# Editing a nanobody against a Citrobacter HTH luxR-type domain-containing protein

The target, an HTH luxR-type domain-containing protein from Citrobacter: MSKAIFFGDNYYTWLGMKNILRGTSIFYGIQYYATDLPPSSLPAVQNNDYLIIHPVQADILKYASIIRRLSSRSSLRLFVLTDAETFAVFQAICGMQMHFLDHTLSLDALHRRVTHLISNKNTSRPLDNAISVNEFNVMMMYSRGWSLTSIATIAHKSEKTIGTYKSNIAKKLGYRNTHLKYRLFHYR

The starting nanobody, numbered sequentially: QVQLVESGGGLVQPGGSLRLSCVASGFSYERYASIYSGWFRQAPGKEREGLSRIYSGRGGYTSYSDSVKGRFTISRDNAKNTVYLQMNSLKPEDTAVYYCARRVLDLDTERTKDYWGQGTQVTVSS

All structures and effects on binding described here are computed predictions, not measurements.

## Thr112 to Pro

Changing Thr112 to Pro in CDR3 is expected to enhance affinity. Threonine only grazes target Ala88, whereas proline packs against it. The nonpolar ring probably suits this methyl group and may also stiffen the loop. This design becomes the parent sequence, on which further edits are made.

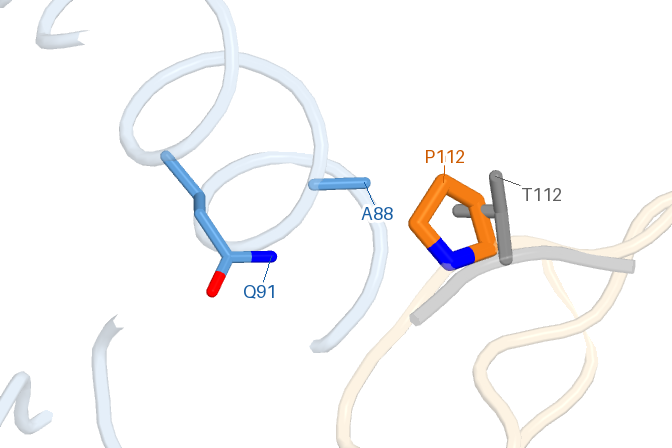
Thr112 to Pro, with the old side chain gray, the new one orange, and target Ala88 and Gln91 blue. Dashes in these pictures mark polar contacts in a single prediction; the text counts only contacts that most of the models share.

## Leu105 to Trp

Leu105 to Trp in CDR3 is expected to reduce affinity sharply, so leucine stays. It rests against target Ala84, Phe87 and Phe100. Tryptophan keeps the phenylalanines but loses Ala84, and the nanobody shifts, making new contacts elsewhere while its Ile35 and Arg58 leave target Glu85. The indole seems too large for this hydrophobic patch.

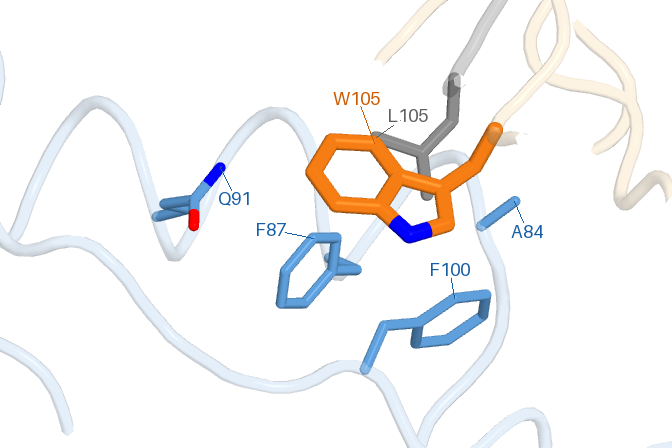
Leu105 to Trp, with target Ala84, Phe87 and Phe100.

## Glu110 to His

A large drop in affinity is predicted for Glu110 to His in CDR3, and the edit is discarded. Glutamate packs against target Phe87 and His99, hydrogen-bonds to His99 and the Phe100 backbone, and forms a salt bridge with Arg113. Its own backbone bonds to target Gln91. With histidine the nanobody cannot be placed reliably, plausibly because this network depends on the carboxylate.

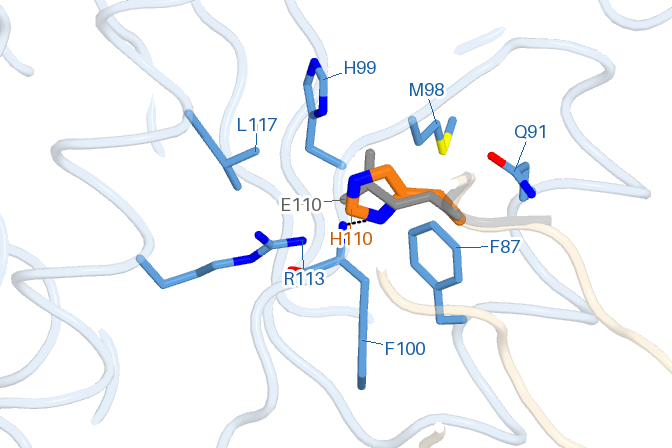
Glu110 to His among target Phe87, Gln91, His99, Phe100 and Arg113.

## Tyr61 to Arg

Tyr61 to Arg in CDR2 is expected to enhance affinity and joins the parent sequence. Tyrosine hardly reaches target His179, while arginine forms a salt bridge with target Glu85, close to the like-charged Arg183. Binder Arg58 gives up both that bridge and that unfavorable neighbor, so position 61 may simply be the better place from which to reach the acid.

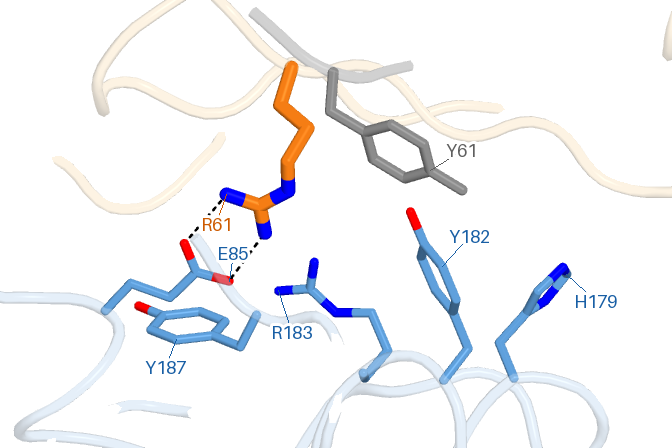
Tyr61 to Arg near target Glu85, His179 and Arg183.

## Tyr55 to Arg

Predicted affinity is essentially unchanged by Tyr55 to Arg in CDR2, so tyrosine remains. It lies against target Glu85 and Arg183 and hydrogen-bonds to the latter. In a shifted pose, the new arginine pairs with Glu85, binder Arg61 loses that bridge, and binder Arg58 finds target Asp83. Gains and losses apparently cancel.

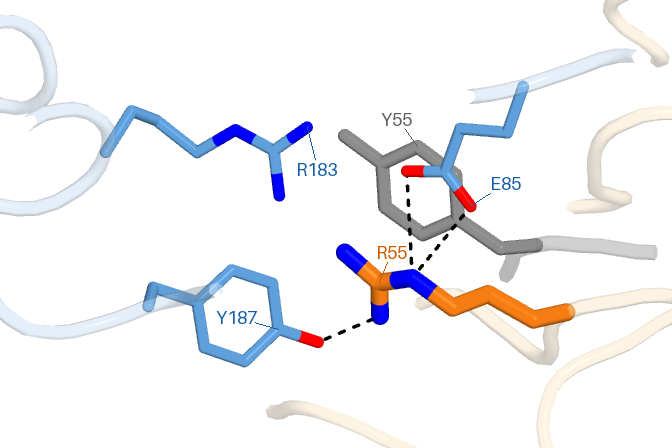
Tyr55 to Arg, with target Glu85, Arg183 and Tyr187.

## Leu107 to Trp

Leu107 to Trp in CDR3 is expected to reduce affinity greatly and is not kept. Leucine contacts target Phe100, and tryptophan extends to Asp102 and Arg113 as well. However, binder Glu110 loses its packing against target Phe87, and binder Tyr55 its hydrogen bond to target Arg183. The ring may crowd its neighbors, though these changes do not clearly explain so large a penalty.

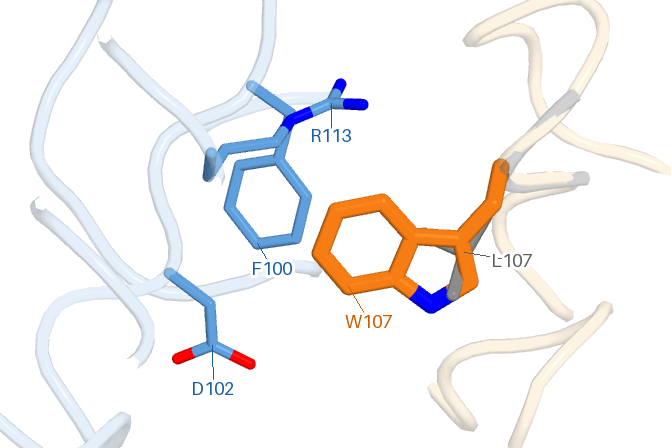
Leu107 to Trp beside target Phe100, Asp102 and Arg113.

## Arg103 to Thr

With Arg103 to Thr in CDR3, affinity is expected to fall, and arginine is retained. It only brushes target Lys172, and threonine makes no consistent contact. The interface offers no obvious explanation.

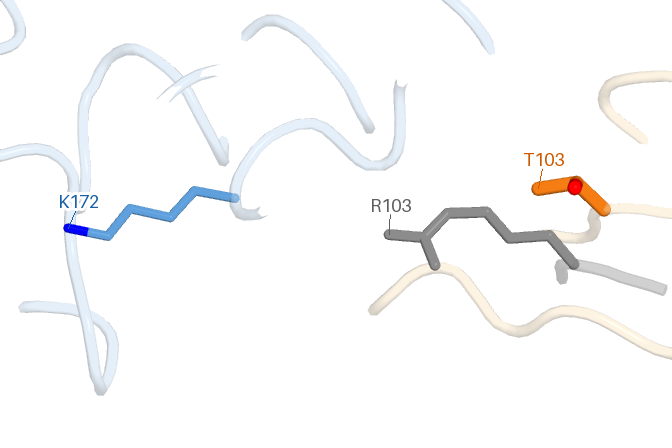
Arg103 to Thr, with target Lys172.

## Ile35 to Glu

Ile35 to Glu in CDR1 is expected to reduce affinity severely, leaving the parent sequence as it is. Isoleucine sits against target Ala84 and Glu85, whereas the glutamate design has no dependable binding mode. Burying a carboxylate beside another acid is a likely cause.

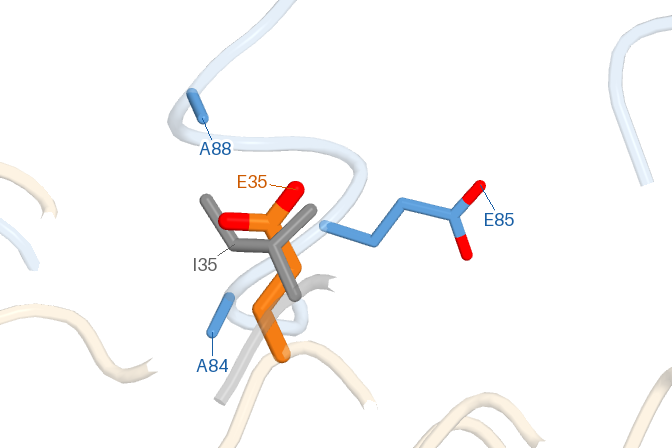
Ile35 to Glu near target Ala84, Glu85 and Ala88.

## Glu110 to Trp

Much weaker binding is predicted for Glu110 to Trp, which is set aside. No convincing complex emerges. A bulky, neutral indole cannot pair with target Arg113 and is presumably a poor substitute in the hydrogen bonds to target His99 and Phe100.

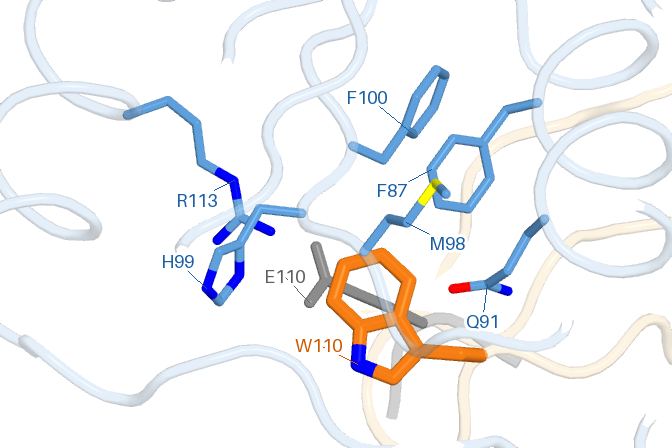
Glu110 to Trp, with target Phe87, His99, Phe100 and Arg113.

## Ile35 to Trp

Ile35 to Trp is expected to cut affinity steeply, so isoleucine stays. The ring keeps target Glu85 but trades Ala84 for Ala88. Binder Pro112 loses its own contact with Ala88, and binder Tyr55 its hydrogen bond to target Arg183. This suggests that size matters here as well as charge.

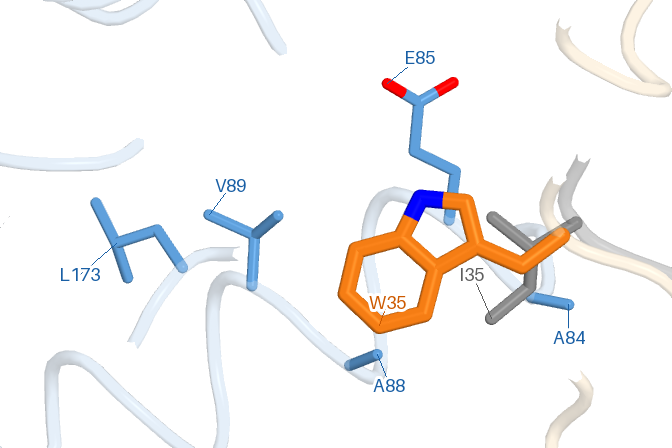
Ile35 to Trp among target Ala84, Glu85, Ala88 and Val89.

## Arg58 to Gly

Arg58 to Gly in CDR2 leaves expected affinity about the same and is not adopted. Neither residue holds a stable contact with the target. The hydrogen bond from binder Tyr55 to target Arg183 disappears, which suggests that it contributes little.

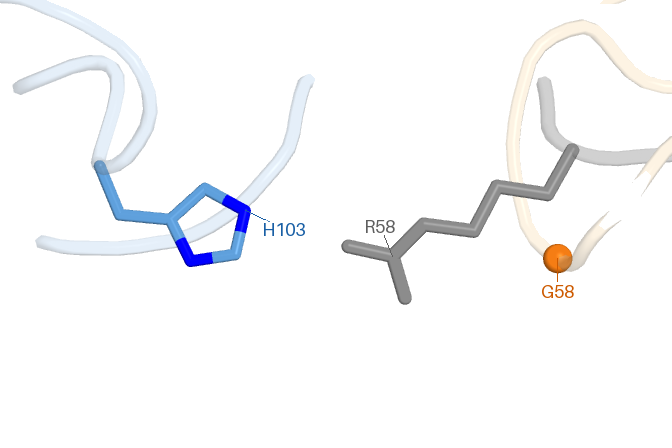
Arg58 to Gly, with target His103.

## Leu105 to Val

Affinity is expected to rise with Leu105 to Val, which enters the parent sequence. Valine meets the same target residues as leucine: Ala84, Phe87 and Phe100. Elsewhere, binder Tyr55 loses its bond to target Arg183 and binder Glu110 its packing against target Phe87, so the contacts alone do not explain the gain. A shorter, beta-branched side chain may fit the patch with less strain.

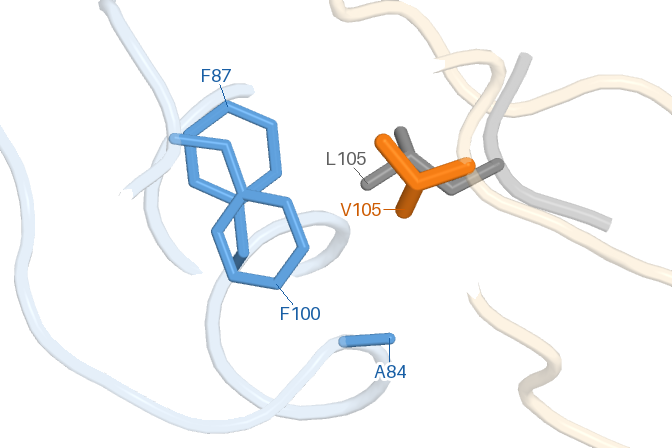
Leu105 to Val beside target Ala84, Phe87 and Phe100.

## Glu110 to Arg

Glu110 to Arg is expected to reduce affinity drastically and is rejected. The nanobody adopts a different pose, in which arginine contacts target His103 and Thr104 in place of the network around Gln91, His99, Phe100 and Arg113. Reversing the charge probably turns attraction to Arg113 into repulsion. As with histidine and tryptophan, the carboxylate is missing.

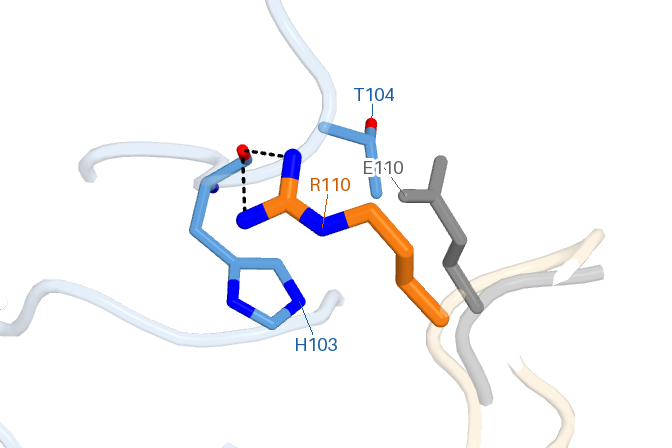
Glu110 to Arg, with the old binder laid onto the new pose beside target His103 and Thr104.

## Ile35 to Phe

For Ile35 to Phe, the prediction is a large loss of affinity, and isoleucine again remains. Like tryptophan, phenylalanine contacts target Glu85 and Ala88 but abandons Ala84. Hydrophobicity alone seems insufficient, since neither ring reproduces the fit of isoleucine.

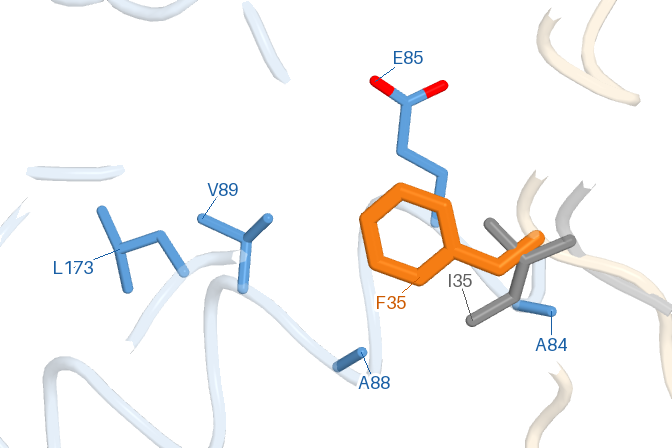
Ile35 to Phe, with target Ala84, Glu85 and Ala88.

## Val105 to Ala

Val105 to Ala is expected to reduce affinity greatly, so valine is kept. The model no longer settles on a trustworthy complex. A lone methyl group is probably too small to span target Ala84, Phe87 and Phe100 as valine does.

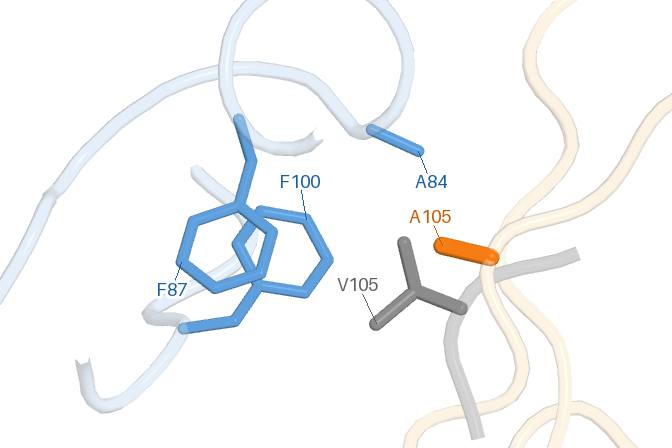
Val105 to Ala near target Ala84, Phe87 and Phe100.

## Arg58 to Gly, with Val105 present

Repeated on the current parent sequence, Arg58 to Gly is again predicted to be neutral for affinity and is not carried forward. Neither residue engages the target consistently, so the side chain appears dispensable in this background.

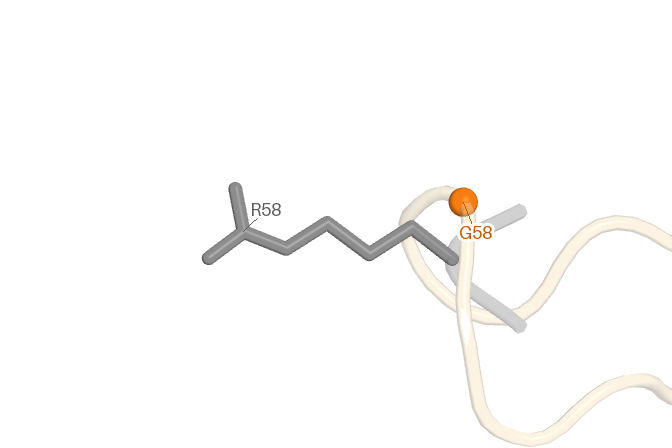
Arg58 to Gly, with no target residue close enough to be drawn.

## Val105 to Phe

A steep fall in affinity is expected from Val105 to Phe, and the parent sequence stands. Valine's packing against target Ala84, Phe87 and Phe100 gives way to an uncertain placement of the nanobody. Together with tryptophan and alanine, this points to a narrow size window.

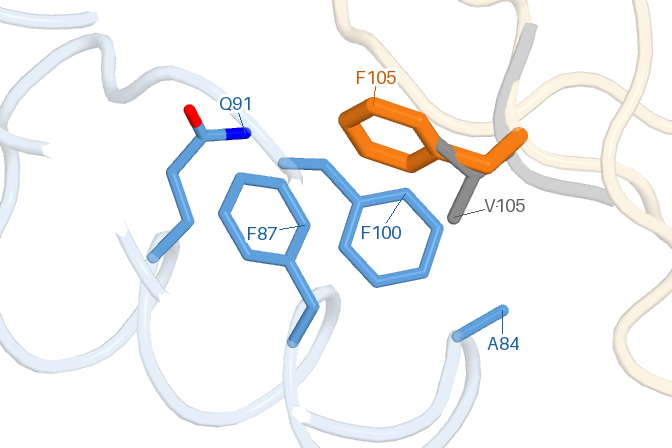
Val105 to Phe, with target Ala84, Phe87, Gln91 and Phe100.

## The design with Tyr61 to Arg, Leu105 to Val and Thr112 to Pro

The best design carries these three edits. Its interface is modelled with confidence, and its affinity is expected to be far higher than that of the starting nanobody.

Final sequence: QVQLVESGGGLVQPGGSLRLSCVASGFSYERYASIYSGWFRQAPGKEREGLSRIYSGRGGRTSYSDSVKGRFTISRDNAKNTVYLQMNSLKPEDTAVYYCARRVVDLDTERPKDYWGQGTQVTVSS

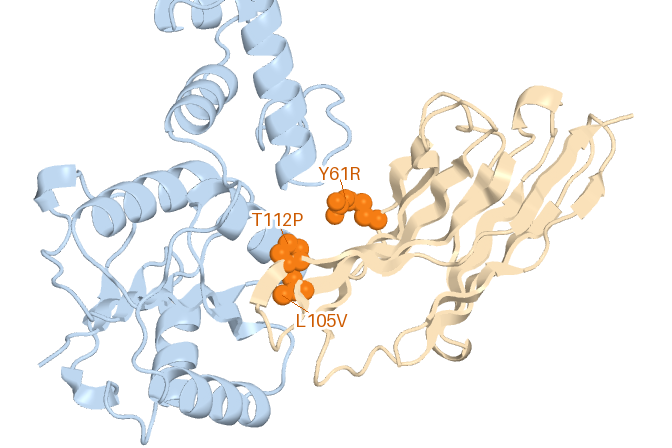
The final complex, with the target pale blue, the binder pale orange and the side chains that differ from the start as orange spheres.

## What this target wants from a binder

The predictions favor an acidic anchor in CDR3 supported by compact nonpolar side chains. Binder Glu110 supplies the anchor, engaging target Gln91, His99, Phe100 and Arg113. Histidine, tryptophan and arginine all fare far worse there.

For packing, they favor binder Val105 against target Ala84, Phe87 and Phe100, with leucine second best. Binder Ile35 suits target Ala84 and Glu85, binder Leu107 suits target Phe100 and Arg113, and binder Pro112 suits target Ala88. Binder Arg111 lies against target Leu127, but no edit tests it.

In CDR2, they favor Arg61 as the salt-bridge partner of target Glu85, with binder Tyr55 packing alongside. Another arginine at 55 brings no predicted gain, and position 58 tolerates glycine. Binder Arg103 in CDR3 is preferred over threonine despite its marginal contact.

The predictions argue against removing the acid at 110, placing an acid at 35, shrinking 105 to alanine, or introducing aromatic bulk at 35, 105 or 107.